Fitting a nanobody to a GIY-YIG domain protein

How does a binder hold on to a surface that mixes exposed backbone, greasy side chains and charges of both signs? That was the problem posed by this site on a GIY-YIG domain-containing protein from Pseudomonadota, where a strand lies beside helices and loops. Polar groups buried there need partners to replace the water they lose, while nonpolar ones need a close fit. All structures and effects on binding described here were computed, and none was measured in an experiment.

The target sequence: MRERTPCVYILASRPRGTLYIGVTSDLPGRLYQHRNGVTAGFVARYNVQRLVYFETCEAMDGAIAREKQLKRWHREWKLNLIERANPEWNDLASGLGIAEPLSPGD

The starting nanobody: QVQLVESGGGLVQSGDSLRLSCTASGRIALFNKLGWYRQAPGKRRELVADIFNGGNTNYADSVKGRFTISRDNTKDTVYLQMNSLKPEDTAVYYCNASLGVDSRDYWGKGTQVTVSS

Structure prediction before any mutation:
């Protein structure tokens, strides 16, 4: 990791499926944890794995504020936000260089 | 902060093609949206094309079918392929990047494109 960047992200179980909204300063590391089941977050791992949306913020308090805002939105507003950027519900993790989870301790 | 550097501008004739490149000092994979704007003398800066991190693209009506935006995350570069150029396309072209809705945009210095009759 050469840089840590505050991010708000949305995971989905499938196109227009169950959504999980999170915030992190290390999106690649957090995705690794979700996909490998290394930490708590069992519901997100089993039901919600695909990275379908993210925003990068300049500061962590901005990212937290955005996360809280998005969690209060109606589901349809969240779906519209995702589909404006990612209408095919592609997994955006590949664009971040996360093709396959690494084993812990590598 | 992130720096954006455009290249590929120049003087061409009507009907020619030109490819603009914009290289970022950071990982473009982290940007929510990347795009190209242009500004002709005495006119307002206008959107030419943009591309979201999920792949969705938008084009100004005046360039649809002639211009194509694309990105290569491994080279941290966004491209604008400009075909069938017209004198009306003459402008300074600026690369733009957005991290997110509440973040500031980043802009390049611009590259001149001049299309003669």
């Amino acid at each position: 990791m050469r840089e840590r960047t505050p991010c708000v992200y949305i995971l989905a179980s499938r196109p227009r499926g169950t959504l999980y909204i999170g915030v992190t300063s290390d999106l690649p590391g957090r995705l690794y944890q979700h996909r490998n089941g290394v930490t708590a977050g069992f519901v997100a791992r089993y039901n919600v794995q695909r990275l379908v949306y993210f925003e990068t913020c300049e500061a962590m308090d901005g990212a937290i504020a955005r996360e809280k805002q998005l969690k209060r939105w109606h589901r349809e507003w969240k779906l519209n936000l995702i589909e404006r950027a990612n209408p095919e519900w592609n997994d955006l993790a590949s664009g971040l260089g996360i093709a396959e989870p690494l084993s812990p301790g590598d | 902060q992130v720096q954006l550097v455009e290249s590929g501008g120049g003087l061409v004739q009507s009907g020619d093609s030109l490819r603009l490149s914009c290289t970022a000092s950071g990982r473009i994979a982290l940007f929510n949206k990347l795009g190209w704007y242009r500004q002709a003398p005495g006119k307002r800066r206008e959107l030419v094309a943009d591309i979201f991190n999920g792949g969705n693209t938008n084009y100004a009506d005046s360039v649809k079918g002639r211009f194509t935006i694309s990105r290569d995350n491994t080279k941290d570069t966004v491209y604008l392929q400009m075909n069938s150029l017209k004198p009306e396309d003459t402008a300074v072209y600026y690369c733009n990047a957005s991290l997110g809705v509440d973040s500031r945009d980043y802009w390049g210095k611009g590259t001149q494109v001049t299309v003669s009759s």

Residues are numbered sequentially along each chain, without an antibody numbering scheme, and CDR1 to CDR3 are the nanobody's binding loops. Every substitution was made in the nanobody, and each variant was built on and compared with the running best, initially the starting design.

1. Val101 to Leu lengthened a CDR3 side chain that lay against the target's Glu55 and Arg66. The variant was predicted to bind about as well as before and was not kept. Leucine rested on the target's Leu81 instead, and the binder's Asp102 gained a salt bridge to the target's Arg66, apparently an even trade.

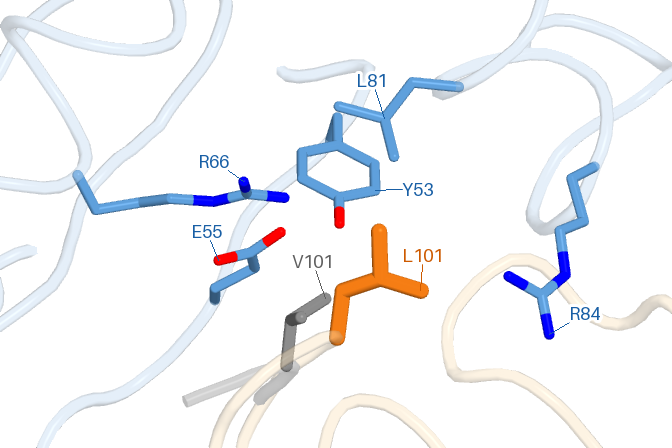
Val101 to Leu near the target's Glu55, Arg66 and Leu81, with the old side chain gray, the new one orange and target residues blue. Each close-up shows one of several predicted models, with close polar atoms joined by dashes; the discussion ignores those that don't recur across predictions.

2. Asn32 to Phe came together with Gly54 to Tyr. Asn32, in CDR1, had hydrogen-bonded to the backbone of the target's Phe54, while Gly54, in CDR2, grazed the target's Ala85, Asn86, Asn90 and Leu92. The modelled interface deteriorated sharply. The variant could not be placed reliably, and either the loss of a polar group or the added bulk could have been responsible.

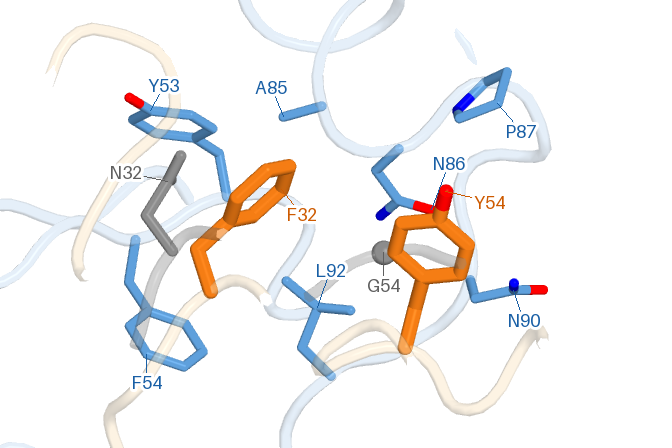
Asn32 to Phe and Gly54 to Tyr, with the target's Tyr53, Phe54, Ala85 and Asn90.

3. Val101 to Arg put a positive charge where valine had touched the target's Glu55 and Arg66. This was predicted to diminish binding, and no trustworthy pose emerged. Arginine might have paired with the glutamate, but its length and the like charge nearby may have counted for more.

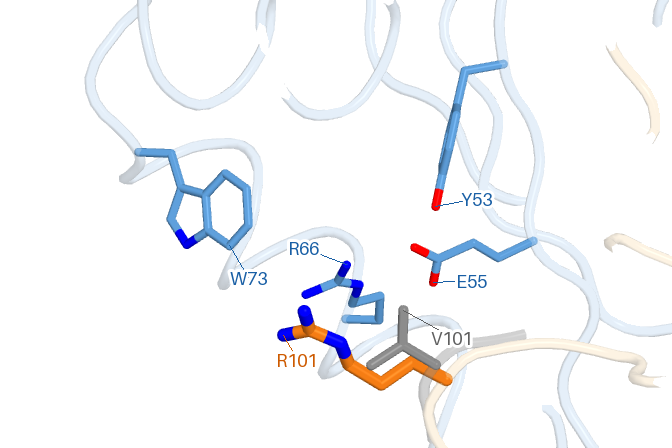
Val101 to Arg among the target's Tyr53, Glu55, Arg66 and Trp73.

4. Leu30 to Tyr was paired with Gly54 to Thr. The backbone of Leu30, in CDR1, had hydrogen-bonded to the target's Thr56, and Gly54 sat lightly against the target around Ala85. The pair was predicted to bind worse. Its position on the target was uncertain, and although both substitutions added bulk, their effects could not be separated.

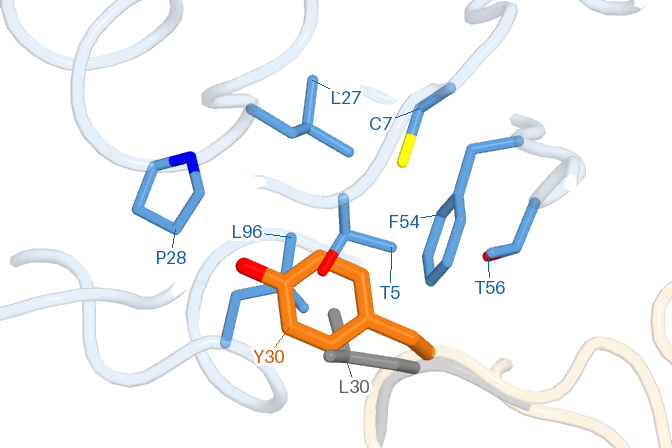
Leu30 to Tyr near the target's Thr5, Phe54, Thr56 and Leu96.

5. Ala29 to Glu replaced a CDR1 methyl group resting on the target's Leu96. The modelled interface deteriorated. Glutamate still touched that leucine, and the binder's Asn53 even gained a hydrogen bond to the backbone of the target's Phe54. The likely cost was holding a charge against a nonpolar side chain.

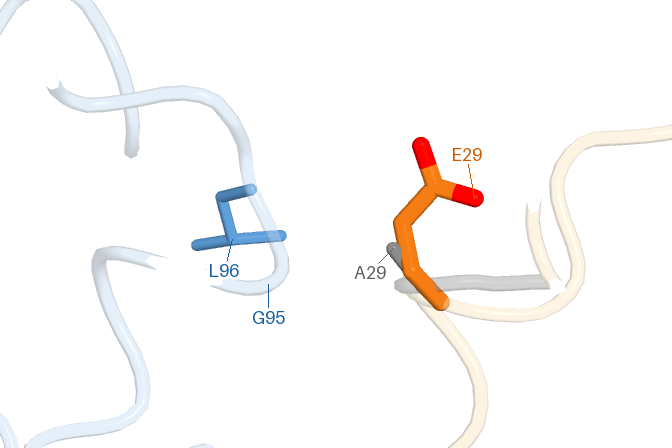
Ala29 to Glu beside the target's Gly95 and Leu96.

6. Asn32 to Asp and Leu99 to Arg changed residues along the target's strand. Asn32 had bonded to the backbone of the target's Phe54, and Leu99, in CDR3, lay against the target's Thr56 and made a backbone-to-backbone hydrogen bond with it. Predicted binding was far worse, with no dependable pose. Aspartate lacks asparagine's hydrogen-bond donor and may have been repelled by the target's Glu55, though this pair alone could not assign blame.

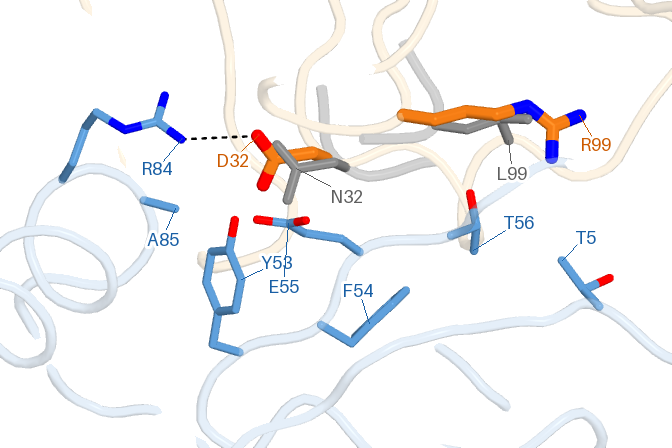
Asn32 to Asp and Leu99 to Arg along the target's Tyr53, Phe54, Glu55 and Thr56.

7. Gly54 to Tyr was next tried alone, at the spot skimming the target's Ala85, Asn86, Asn90 and Leu92. It was predicted to bind worse, and its placement was unreliable. The ring was therefore a liability by itself, perhaps for lack of room. The steeper fall in variant 2 suggested that Phe32 had added harm of its own.

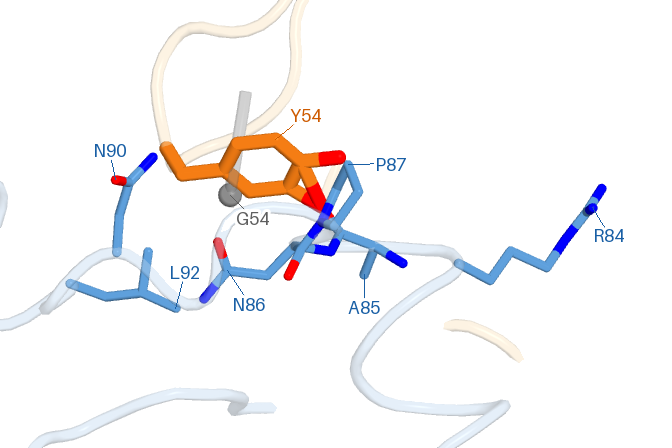
Gly54 to Tyr near the target's Ala85, Asn86, Asn90 and Leu92.

8. Gly54 to Leu offered the same lightly touched patch, including the target's Leu92, an aliphatic side chain. The modelled interface deteriorated severely, leaving no credible pose. Since leucine fared even worse than tyrosine, size alone was a poor explanation. The loop may have needed a backbone shape that glycine adopts most easily.

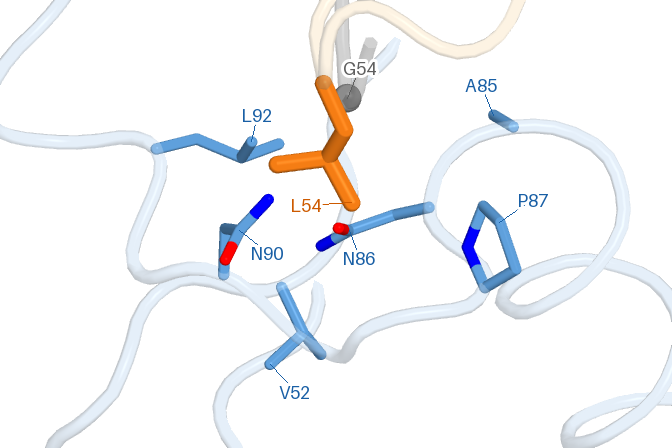
Gly54 to Leu, laid onto the earlier design's pose, with the target's Val52, Ala85, Asn90 and Leu92.

9. Gly54 to Lys was combined with Leu99 to Ile, altering both the glancing contact near the target's Ala85 and the residue paired with the target's Thr56. Together they were predicted to diminish binding greatly. No pose could be trusted. Losing the glycine was a plausible cause, but isoleucine's branching close to the backbone could also have contributed.

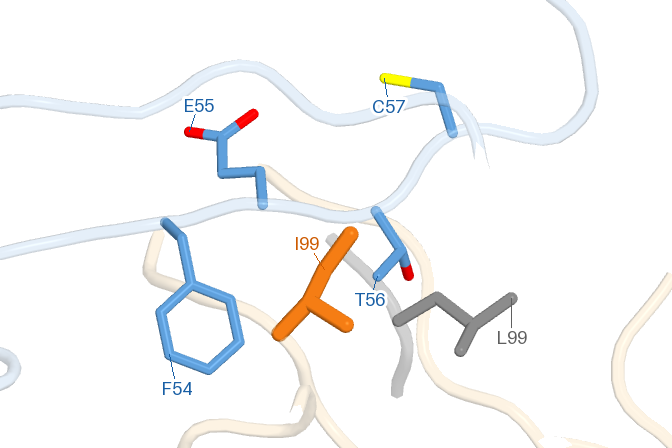
Leu99 to Ile beside the target's Phe54, Glu55, Thr56 and Cys57.

10. Asn53 to Tyr enlarged a CDR2 residue that leaned on the target's Phe54. Predicted binding was essentially unchanged, so the running best stood. Tyrosine also reached the target's Leu92, but the pose shifted: the binder's Ala29 met the target's Arg2, and its Arg27 lost a hydrogen bond to the backbone of the target's Leu96. Gains and losses seemed to cancel.

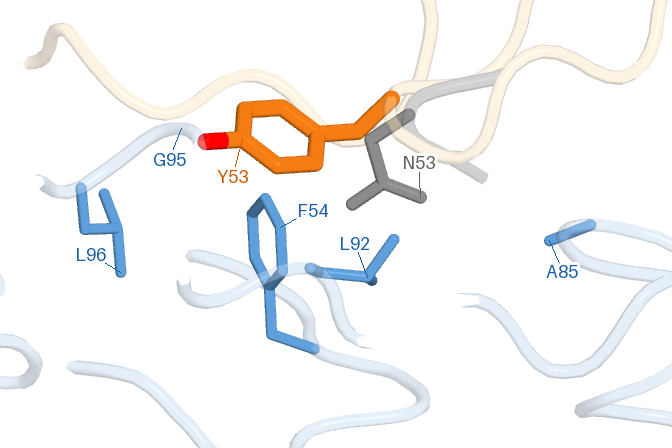
Asn53 to Tyr near the target's Phe54, Ala85 and Leu92.

11. Arg27 to Phe in CDR1 accompanied Ser103 to Thr in CDR3. The old residues had hydrogen-bonded to the target's backbone, at Leu96 and Thr56 respectively. This variant was predicted to bind worse and had no well-defined pose. Phenylalanine cannot replace arginine's hydrogen bonding, whereas threonine keeps a hydroxyl, but neither was tested alone.

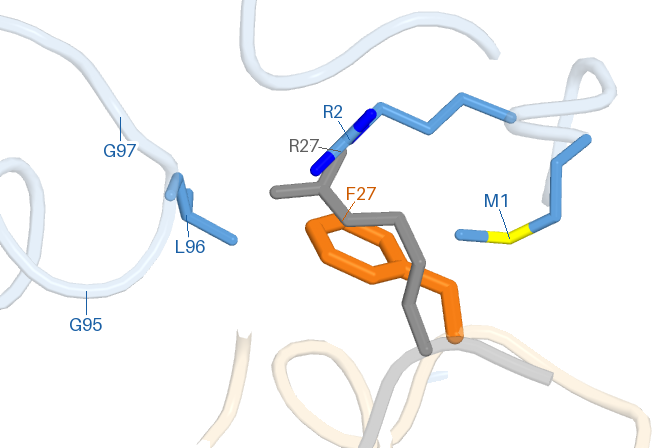
Arg27 to Phe near the target's Met1, Arg2, Gly95 and Leu96.

12. Phe52 to Gln exchanged a CDR2 ring lying on the target's Arg84 and Ala85 for a flexible amide. A large deterioration of the modelled interface followed, and the binder's placement became doubtful. A flat aromatic face probably covered this end of the helix in a way glutamine could not.

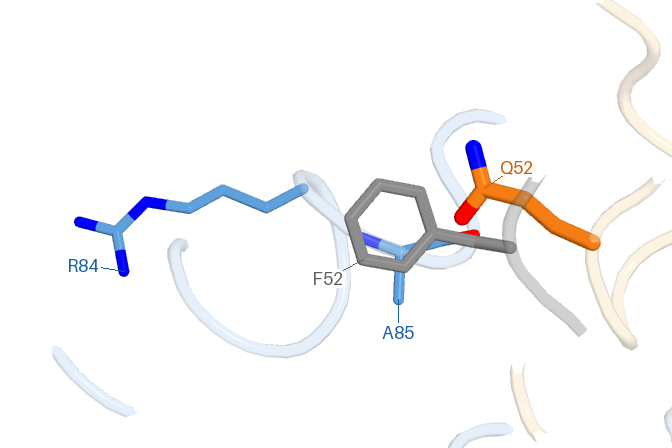
Phe52 to Gln beside the target's Arg84 and Ala85.

13. Leu30 to Glu changed the side chain of a residue whose backbone bonded to the target's Thr56. The variant was predicted to bind far worse, without a reliable pose. Glutamate could in principle make the same backbone bond, so the side chain evidently mattered too, perhaps because leucine fitted a space that was ill suited to a charge.

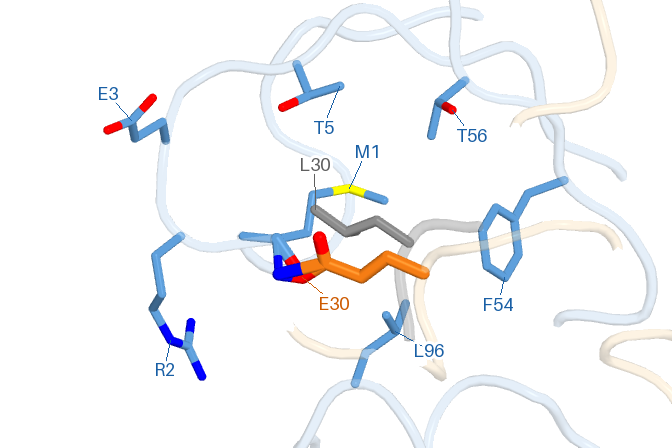
Leu30 to Glu near the target's Glu3, Thr5, Phe54 and Thr56.

14. Asn56 to Trp replaced a well-connected CDR2 residue, which hydrogen-bonded to the backbone of the target's Arg84 and Ala85 and touched its Ala85 and Pro87. The modelled interface held about level, and the substitution was dropped. Tryptophan lay on the target's Pro87 and Glu88, while the binder's Leu30 gained contact with the target's Thr5 and its Phe52 left the target's Arg84. New packing may have offset the lost hydrogen bonds.

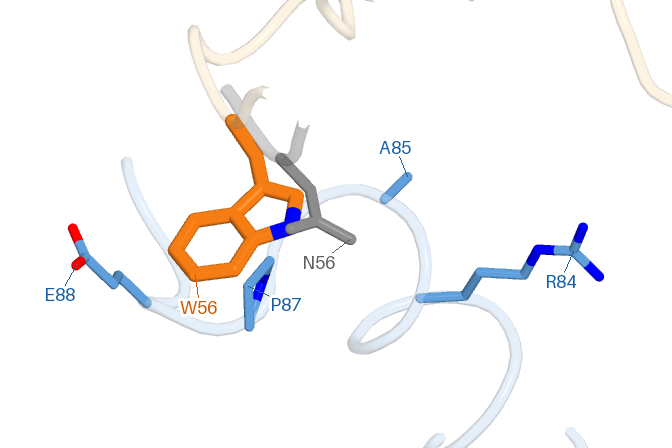
Asn56 to Trp with the target's Arg84, Ala85, Pro87 and Glu88.

15. Asn32 to Val and Asn53 to Leu made nonpolar both the residue bonded to the backbone of the target's Phe54 and the one leaning on that phenylalanine. Predicted binding hardly moved, and the running best stayed. Val32 met the target's Tyr53 and Glu55, and Leu53 its Phe54 and Leu92. The binder's Leu30 and Val101 also gained packing, while its Arg27 and Phe52 lost contacts. The Asn32 hydrogen bond thus seemed replaceable, at least in this combination.

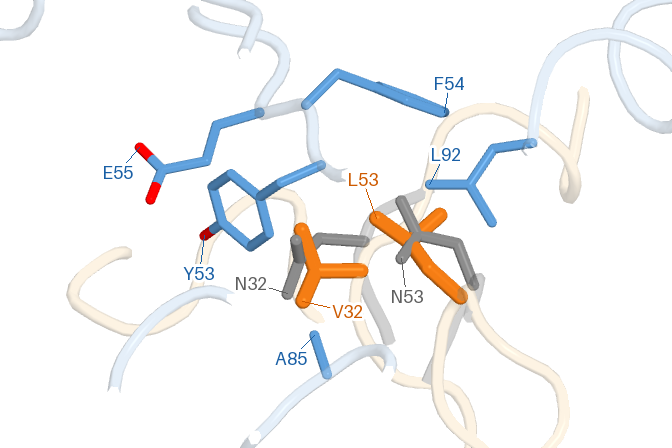
Asn32 to Val and Asn53 to Leu near the target's Tyr53, Phe54, Glu55 and Leu92.

16. Phe52 to Gly and Val101 to Gly removed the side chains covering, respectively, the target's Arg84 and Ala85 and its Glu55 and Arg66. The change was predicted to diminish binding drastically, and no convincing pose remained. Lost packing and looser loops were likely causes, with each substitution's share unknown.

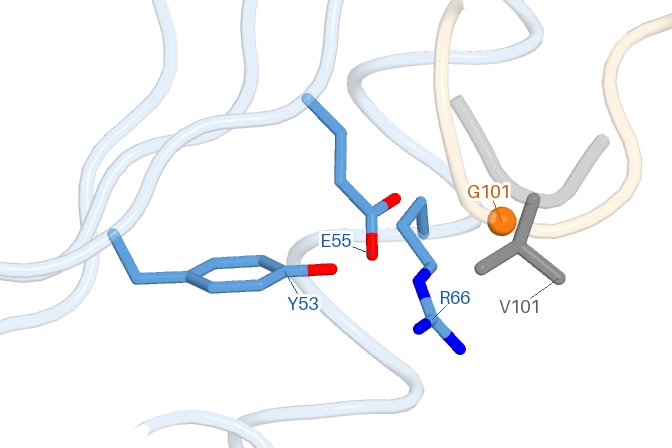
Val101 to Gly near the target's Tyr53, Glu55 and Arg66.

17. Gly55 to Trp put a large ring on a CDR2 residue that only brushed the target's Ala85. The modelled interface improved, and this became the running best. Tryptophan itself still made only marginal contact, but the binder's Asn53 gained a hydrogen bond to the backbone of the target's Phe54. The ring may have influenced the loop's shape, though the contacts did not fully explain the gain.

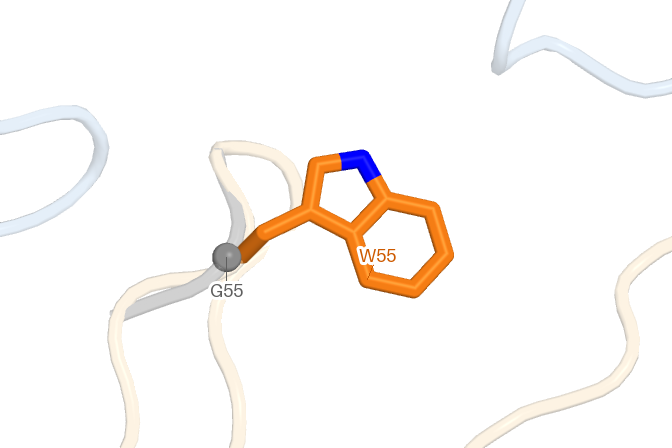
Gly55 to Trp, with no target residue close enough to be drawn.

18. Phe52 to Tyr and Leu99 to Arg were added to the Trp55 design, at residues lying on the target's Arg84 and Ala85 and on its Thr56, respectively. The pair was predicted to boost binding, and both were carried forward. Tyrosine preserved the ring's contacts. Arginine kept leucine's packing and backbone bond and added a hydrogen bond to the target's Thr56, while the binder's Val101 picked up contact with the target's Arg66. Neither substitution could be credited alone, but the result made Asp32 the likelier culprit in variant 6.

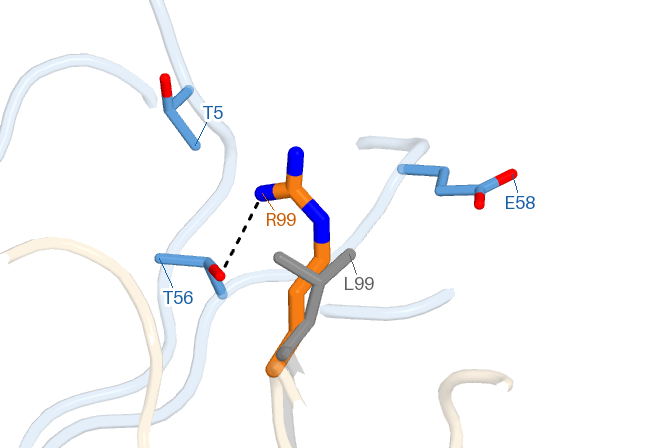
Leu99 to Arg near the target's Thr5, Thr56 and Glu58.

19. Ser98 to Lys changed a CDR3 residue with no consistent contact with the target. The variant was predicted to bind better and became the running best. Lysine made no steady contact either, but the binder's Arg99 reached the target's Cys57, its Arg104 formed a salt bridge with the target's Glu58, and its Val101 moved from the target's Arg66 to Leu81. The effect was probably indirect, through loop shape or attraction to the acidic strand region.

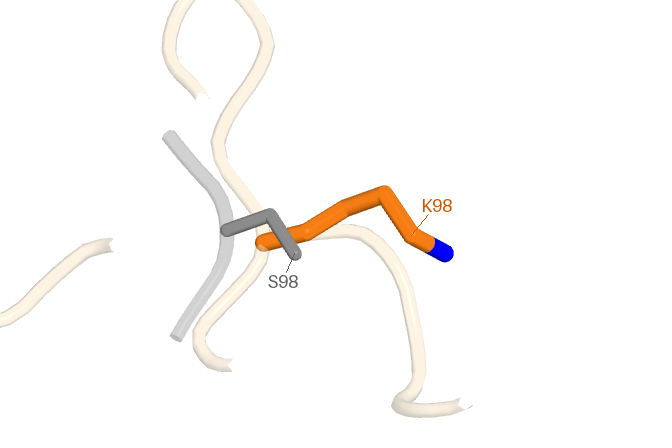
Ser98 to Lys, with no target residue near enough to be shown.

The overall best was variant 19, carrying Phe52 to Tyr, Gly55 to Trp, Ser98 to Lys and Leu99 to Arg. It was predicted to bind far better than the starting design, although its modelled interface was only moderately certain.

Its sequence: QVQLVESGGGLVQSGDSLRLSCTASGRIALFNKLGWYRQAPGKRRELVADIYNGWNTNYADSVKGRFTISRDNTKDTVYLQMNSLKPEDTAVYYCNAKRGVDSRDYWGKGTQVTVSS

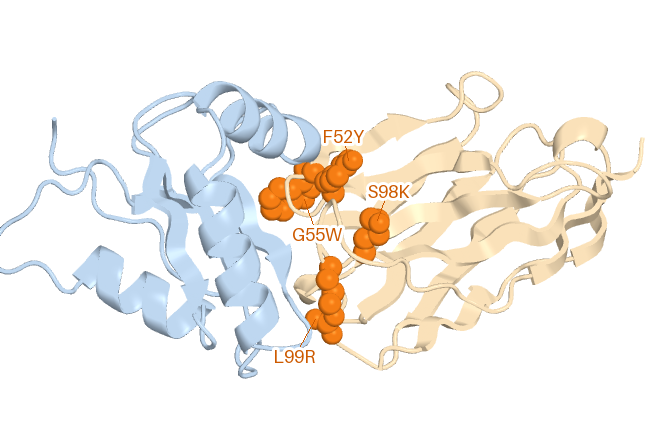
The whole final complex, with the target pale blue, the binder pale orange and the side chains that differ from the start as orange spheres.

The predictions favored a binder that satisfied the target's backbone. The binder's Asn32 and Asn53 bonded to the target's Phe54, its Leu30 and Arg99 to the target's Thr56, and its Asn56 to the target's Arg84 and Ala85. Those asparagines could be traded for suitable packing residues, but without predicted gain. The predictions also favored an aromatic ring at binder position 52, leucine at 30, a modest aliphatic residue at 101 and glycine at 54.

Charge was favored where it had partners: the binder's Asp102 faced the target's Arg66, and its Arg104, along with the hydroxyl of its Tyr106, faced the target's Glu58. Tryptophan at binder position 55 and lysine at 98 helped the predictions with little or no direct contact. The changes to avoid, by these predictions, were glutamate at 29 or 30, arginine at 101, loss of the ring at 52 and any of the side chains tried at 54.